The target is the VWFD domain of chicken vitellogenin-1: STCEVSKGDFKTFDRMSFTCSFNKSCNVVVAQDCTEHPKFIITTRKVDHQSLSREVHINTSSANITICPAADSSLLVTCNKESVLSDSGVSEYEKDNIKIYKNGKTVIVEAPIHGLKNVNFDGEILKVTVASWMRGKTCGVCGNNDREKHNELLMPNHKLAHSCSAFVHSWVLLEETCS

The starting design is a 77-residue minibinder: GSSEELADAEDLLAKKYGRRLMYLLLQAQADFTNRISSNGFSPGEKRRAERELEREKERIRRRIMRALERDLRELRQ

Predicted structure:
Amino acid sequence: STCEVSKGDFKTFDRMSFTCSFNKSCNVVVAQDCTEHPKFIITTRKVDHQSLSREVHINTSSANITICPAADSSLLVTCNKESVLSDSGVSEYEKDNIKIYKNGKTVIVEAPIHGLKNVNFDGEILKVTVASWMRGKTCGVCGNNDREKHNELLMPNHKLAHSCSAFVHSWVLLEETCS
Amino acid sequence: GSSEELADAEDLLAKKYGRRLMYLLLQAQADFTNRISSNGFSPGEKRRAERELEREKERIRRRIMRALERDLRELRQ
């Protein structure tokens, strides 16, 4: 199952599509392992409230990865606060069962033992594909991956949000970092 | 009613701090994994680092629970 996020357009793990405008620059939880032993949290935020550019944060028990746009629209990637893929000729990084590489301008992260089959981001479209054993075990804007479409806009407390903005706000991580 | 609204607010607050807790625990685990894989730790050094990690996780849990309890008290006023 794959979730897609592009600006305010969402296609969840359960293939429900919706458009949601959210004007704040907050780290929104796209997908999280919501079992008792979480293995990953993926968030995205606008660089600032006026920007069309987004950054992506992928946090696992083995590594904390950030994908940020540079001024020239290329993507800068850090792993545990160290720049990776920045050296000329370096196209791949692998450590602790985390693999990060570029295909064209797209950054791809593979963390299969953590439940992340593929996370890719080209600066505009974020795609998250989770392992099959994560069925019914995710939460966030991308939903729980249970093949039920009726739970679109479900807040962390399992109630339907009154508005798109309220929905996205309910999935914000570290509210104090919003701008 | 207002009691249902309060219960909803309390639940959302608990979920917020739960997400923050999980995030901080994951960061601590990732930092530990990176240290172990980047250094030539002996088995004894690794065991000591594991104990330090568990103590750090417990400190994080306590800090988050105290913050949650404080915010719940404010909400219930």

The binder lays its first helix across strands and loops of the target. Its residues 8 to 20 face target loops around Pro156 and Trp171, its Leu26 rests between target Ile41 and Ser61, and its residues 30 to 38 run from Ser61 towards target Lys95 and Asp96. All structures and binding outcomes are computed predictions, untested by experiment.

## Trial 1: positions 8 and 29

With glutamate in place of Asp8 and lysine in place of Gln29, the interface is predicted to weaken. The new residues keep, respectively, the salt bridge to target Lys159 and the packing against target Ser61. Binder Ala30 loses touch with target Ser62, but little else explains the decline.

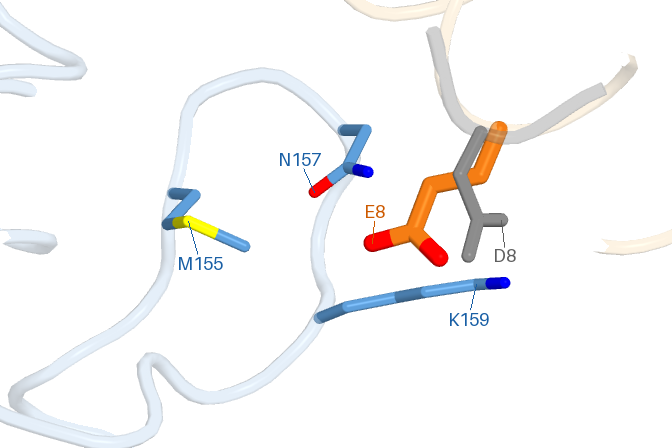
Glutamate (orange) in place of Asp8 (gray), with target Asn157 and Lys159 (blue). These views use one predicted model apiece and draw its polar contacts as dashes; the description keeps to bonds found in a majority of the models.

## Trial 2: positions 8 and 19

With asparagine in place of Asp8 and glutamate in place of Arg19, the modelled binder appears to bind about as tightly. Asn8 forfeits the salt bridge to target Lys159. Glu19 loses the hydrogen bond to target Ser170 but still lies against Pro156 and Trp171, suggesting that this position does not need positive charge. The starting design is kept.

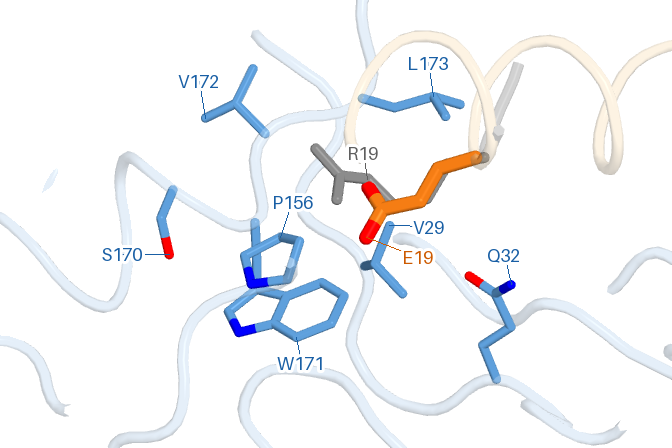
Glutamate in place of Arg19, with target Pro156, Ser170 and Trp171.

## Trial 3: positions 8 and 12

Our model estimates that proline in place of Asp8 and aspartate in place of Leu12 greatly diminish binding. Pro8 only grazes target Lys159, losing the salt bridge, while Asp12 adds a hydrogen bond to target Asn157. Both residues are poor helix formers, which may outweigh that gain.

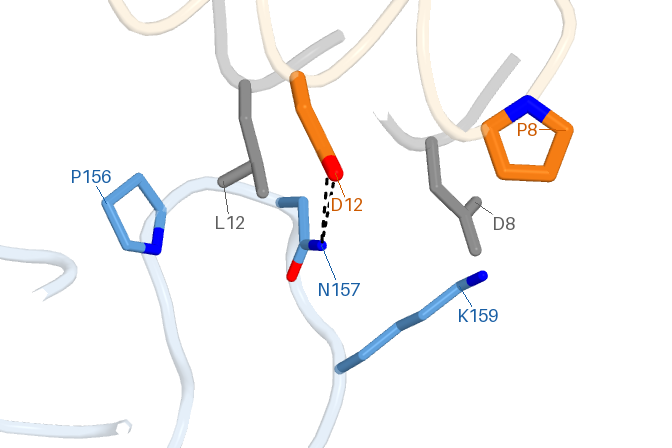
Proline and aspartate in place of Asp8 and Leu12, with target Asn157 and Lys159.

## Trial 4: positions 15 and 19

Arginine in place of Lys15 and lysine in place of Arg19 give a binder expected to be far poorer than the running best. Arg15 adds contact with target Asn157, whereas Lys19 keeps target Trp171 but lets go of Pro156 and Ser170. Binder Lys16 and Tyr23 also lose contacts, so this swap may unsettle its neighbours despite preserving charge.

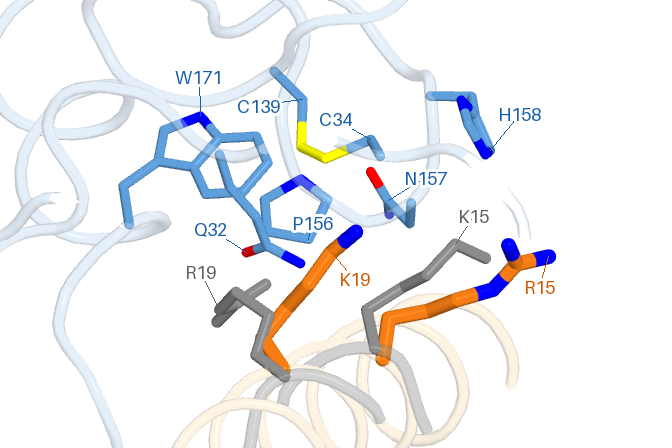
Arginine and lysine in place of Lys15 and Arg19, with target Pro156, Asn157 and Trp171.

## Trial 5: positions 23 and 26

With arginine in place of Tyr23 and phenylalanine in place of Leu26, predicted binding is much weaker than for the running best. Arg23 hydrogen-bonds to target Thr43, His57 and Asn59 and pairs with Glu175, while Phe26 spreads to target Pro38. However, binder Lys16 and Arg20 lose their salt bridges, and Thr33 its bond to target Ser61. The bulky ring may displace the helix, though neither edit is tested alone.

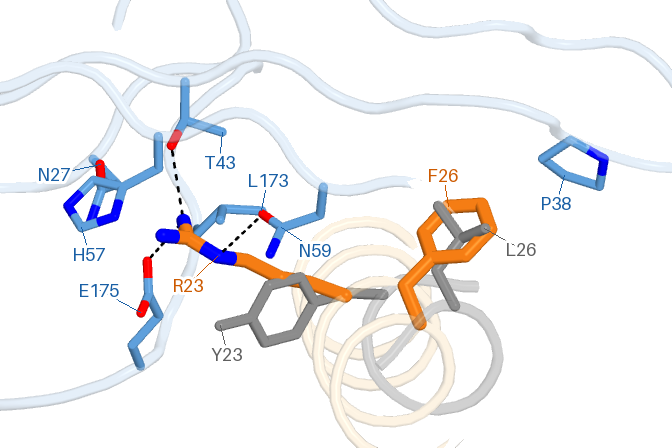
Arginine and phenylalanine in place of Tyr23 and Leu26, with target Pro38, His57 and Glu175.

## Trial 6: positions 19 and 20

The computed outcome of phenylalanine in place of Arg19 and glutamine in place of Arg20 is essentially no change in engagement. Phe19 extends to target Gln32, Cys34 and Cys139, and Gln20 trades a salt bridge with target Glu176 for a hydrogen bond to the Leu174 backbone. Gains and losses may cancel, and neither edit is kept.

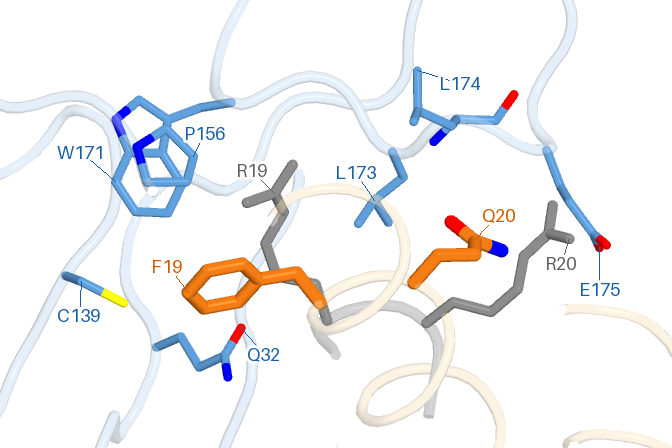
Phenylalanine and glutamine in place of Arg19 and Arg20, with target Gln32, Trp171 and Leu174.

## Trial 7: positions 33 and 34

With tyrosine in place of Thr33 and lysine in place of Asn34, the interface is predicted to become far weaker. The original residues hydrogen-bond to target Ser61 and Lys95, respectively. The variant cannot be placed reliably, so crowding by the ring and repulsion between lysines remain conjectures.

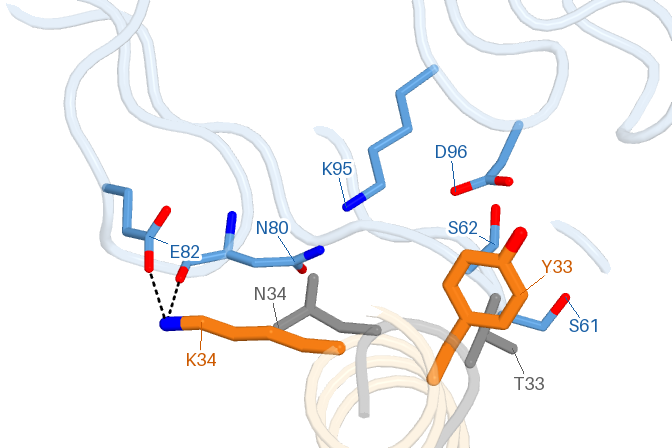
Tyrosine and lysine in place of Thr33 and Asn34, with target Ser61, Asn80 and Lys95.

## Trial 8: positions 22 and 30

With tyrosine in place of Met22 and lysine in place of Ala30, the modelled binder appears to bind far less tightly. Originally Met22 touches target Pro38, and Ala30 forms a backbone-to-backbone hydrogen bond with target Ser61. So close an approach probably leaves little room for lysine, but the new arrangement is too uncertain to confirm this.

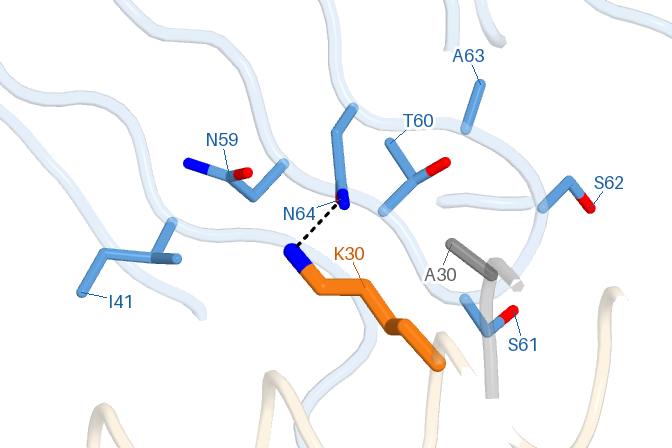
Lysine in place of Ala30, with target Ser61, Ser62 and Ala63.

## Trial 9: positions 8 and 26

Our model estimates that glutamine in place of both Asp8 and Leu26 sharply diminishes binding. No trustworthy complex emerges. Since losing the charge at position 8 is tolerated in trial 2, suspicion falls on position 26, where a polar amide replaces the leucine covering target Phe40 and Ile41.

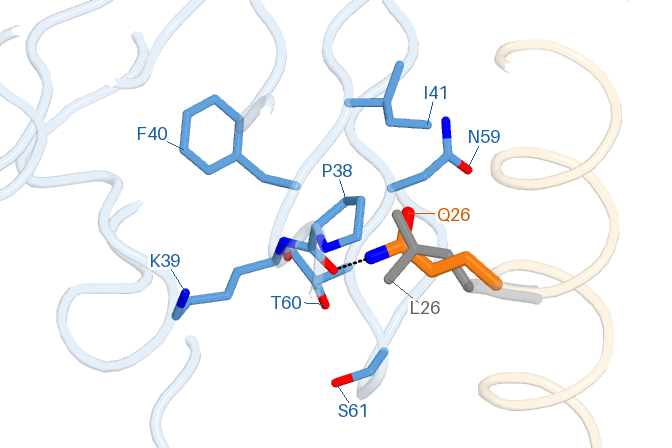
Glutamine in place of Leu26, with target Phe40, Ile41 and Thr60.

## Trial 10: positions 11 and 19

Glutamate in place of Asp11 and tyrosine in place of Arg19 give a binder expected to be on par with the running best. Glu11 still touches target Asn157. Tyr19 covers the same patch as phenylalanine, perhaps offsetting its lost hydrogen bond to target Ser170. The starting design stays.

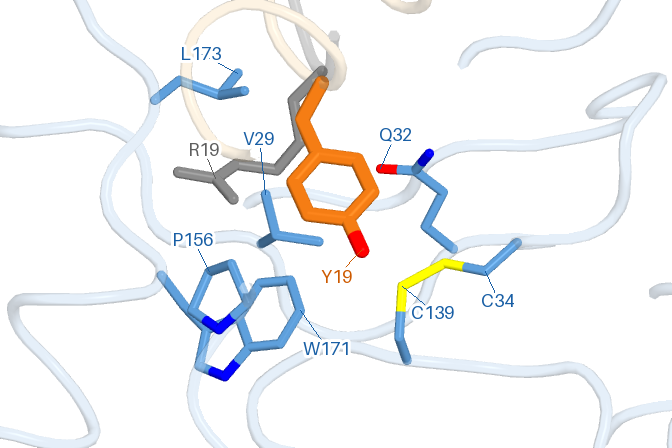
Tyrosine in place of Arg19, with target Gln32, Pro156 and Trp171.

## Trial 11: positions 15 and 37

With isoleucine in place of Lys15 and histidine in place of Ser37, predicted binding is weaker than for the running best. Ile15 adds contact with target Asn157, and His37 keeps the hydrogen bond to target Asp96 while reaching Lys95. These contacts do not explain the loss.

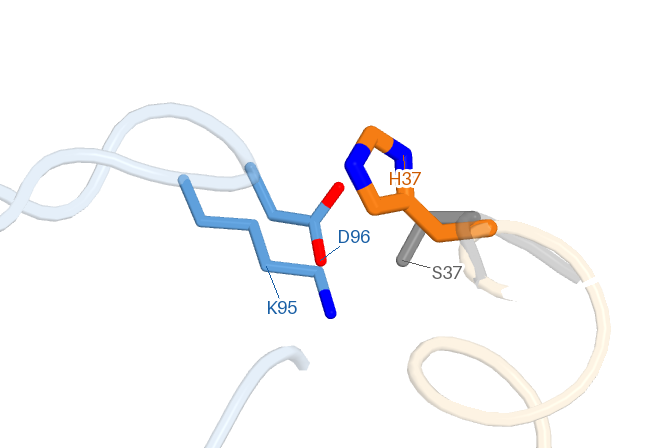
Histidine in place of Ser37, with target Lys95 and Asp96.

## Trial 12: positions 30 and 34

The computed outcome of leucine in place of Ala30 and serine in place of Asn34 is a large loss of engagement. The binder's placement becomes uncertain. Leucine may crowd the target's Ser61 loop, and serine may be too short to inherit the hydrogen bond to target Lys95.

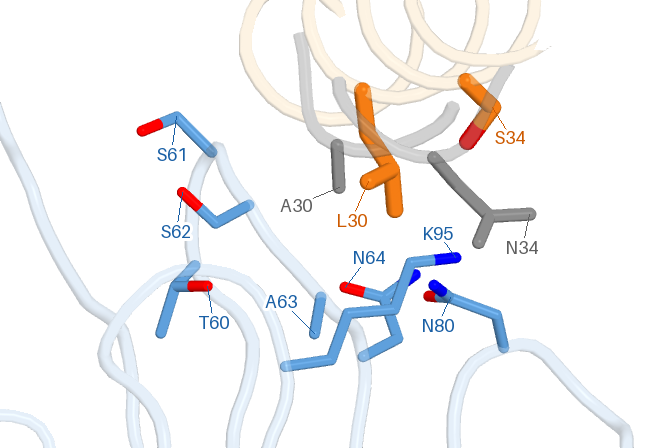
Leucine and serine in place of Ala30 and Asn34, with target Ser61, Asn80 and Lys95.

## Trial 13: positions 16 and 23

With glutamine in place of Lys16 and threonine in place of Tyr23, the interface is predicted to strengthen. Gln16 exchanges a salt bridge with target Glu175 for a hydrogen bond to the Ser170 backbone and contact with Leu174. Thr23 leaves target Asn59, Leu173 and Leu174 for Ile41. Binder Leu12 and Lys15 gain packing around target Pro156, suggesting a better-seated helix. Both edits are carried into the new running best.

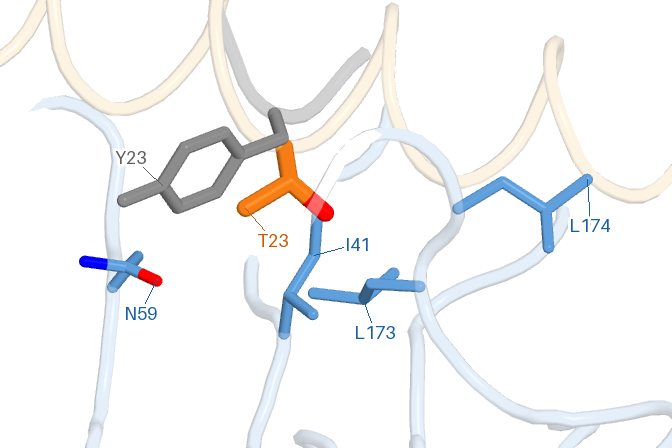
Threonine in place of Tyr23, with target Ile41, Asn59 and Leu173.

## Trial 14: positions 20 and 24

With asparagine in place of Arg20 and histidine in place of Leu24, the modelled binder appears to bind about as tightly. Asn20 swaps the salt bridge with target Glu176 for a hydrogen bond to the Leu174 backbone, apparently an even trade. Neither residue at position 24 touches the target consistently. The edits are not kept.

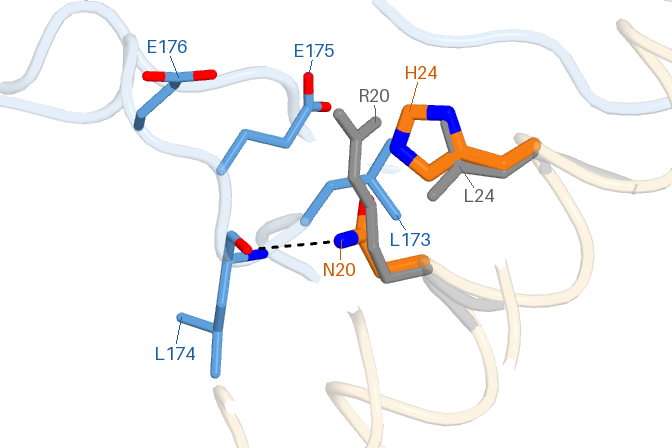
Asparagine and histidine in place of Arg20 and Leu24, with target Leu174 and Glu176.

## Trial 15: positions 20 and 26

Our model estimates that histidine in place of Arg20 and tyrosine in place of Leu26 diminish binding. His20 loses a salt bridge that already seems dispensable. Tyr26 hydrogen-bonds to the backbone of target Pro38 but abandons Phe40 and Asn59 through Ser61. Binder Thr33 again loses its bond to target Ser61, suggesting that rings fit poorly at position 26.

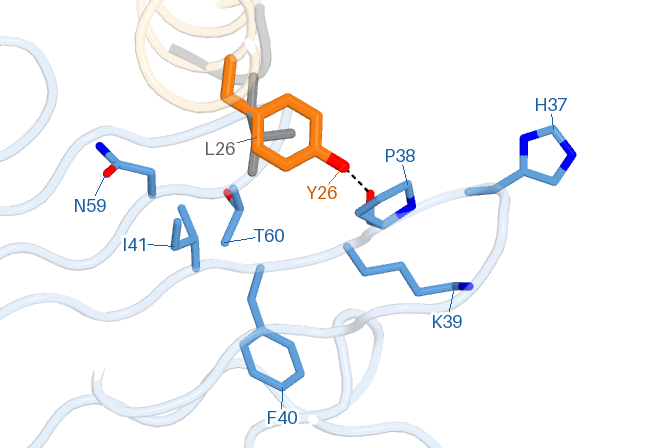
Tyrosine in place of Leu26, with target Pro38, Phe40 and Ile41.

## Trial 16: positions 17 and 27

Phenylalanine in place of Tyr17 and histidine in place of Gln27 give a binder expected to be poorer than the running best. Phe17 still meets target Leu174, while His27 gains a hydrogen bond to target Asn64 but leaves Asn59. These small shifts offer no clear explanation.

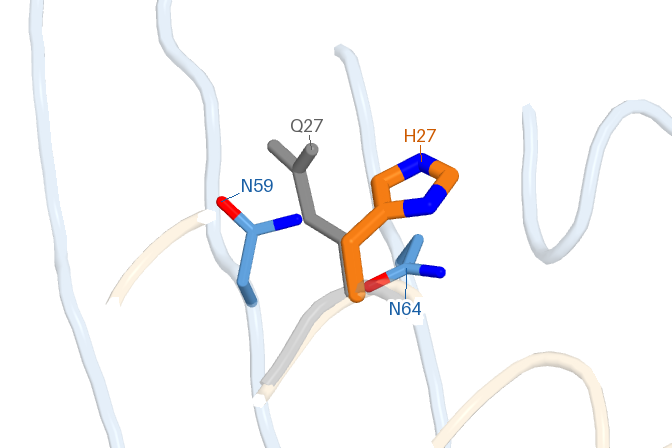
Histidine in place of Gln27, with target Asn59 and Asn64.

## Trial 17: positions 19 and 23

With isoleucine in place of Arg19 and lysine in place of Thr23, predicted binding is stronger than for the running best. Where Arg19 touches only target Trp171, Ile19 also meets Gln32, Pro156 and Leu173, a largely nonpolar patch that should suit it. Lys23 keeps target Ile41, reaches Asn59 and Leu173, and hydrogen-bonds to Thr43, plausibly using both its hydrocarbon stem and its amine. Either edit may be responsible, and both are kept.

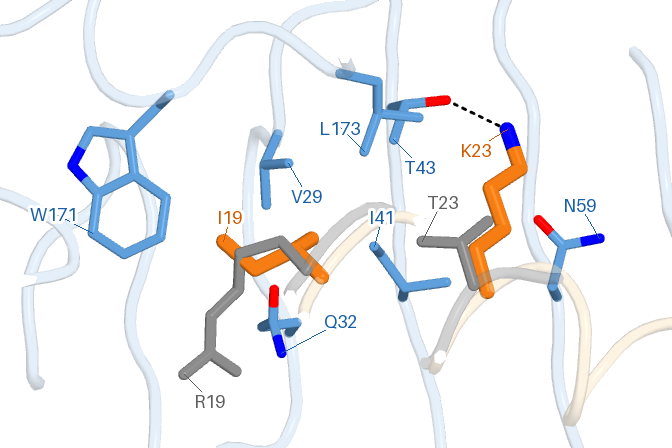
Isoleucine and lysine in place of Arg19 and Thr23, with target Thr43, Trp171 and Leu173.

## What the target wants

The overall best design carries Gln16, Ile19 and Lys23 and is predicted to bind far better than the start: GSSEELADAEDLLAKQYGIRLMKLLLQAQADFTNRISSNGFSPGEKRRAERELEREKERIRRRIMRALERDLRELRQ

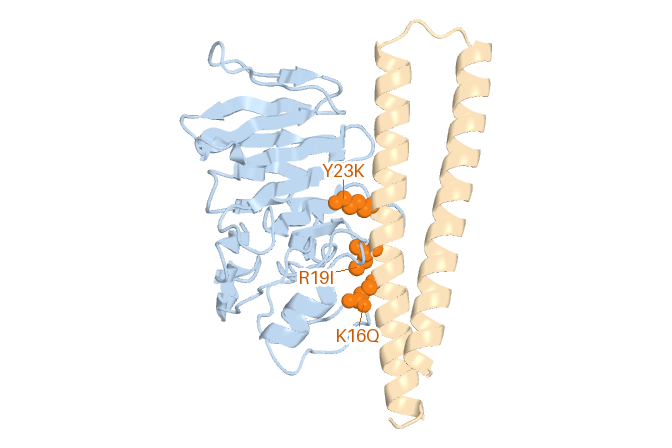
The final complex, with the target pale blue, the binder pale orange and the changed side chains as orange spheres.

The predictions favor a binder that keeps Leu26 against target Phe40 and Thr60, a small Ala30 beside target Ser61, and compact hydrogen-bonding residues, Thr33 and Asn34, facing target Ser61 and Lys95. They also favor glutamine at position 16 to bond with the backbone of target His169 and Ser170, isoleucine at 19 to cover the patch around target Trp171, and lysine at 23 to reach target Thr43. Position 20 accepts neutral amides, so its salt bridge appears optional.

The predictions disfavor aromatic or polar residues at binder position 26, bulk at 30, replacements at 33 and 34, and poor helix formers at 8 and 12. Because every edit is tested in a pair, each single-position preference remains an inference.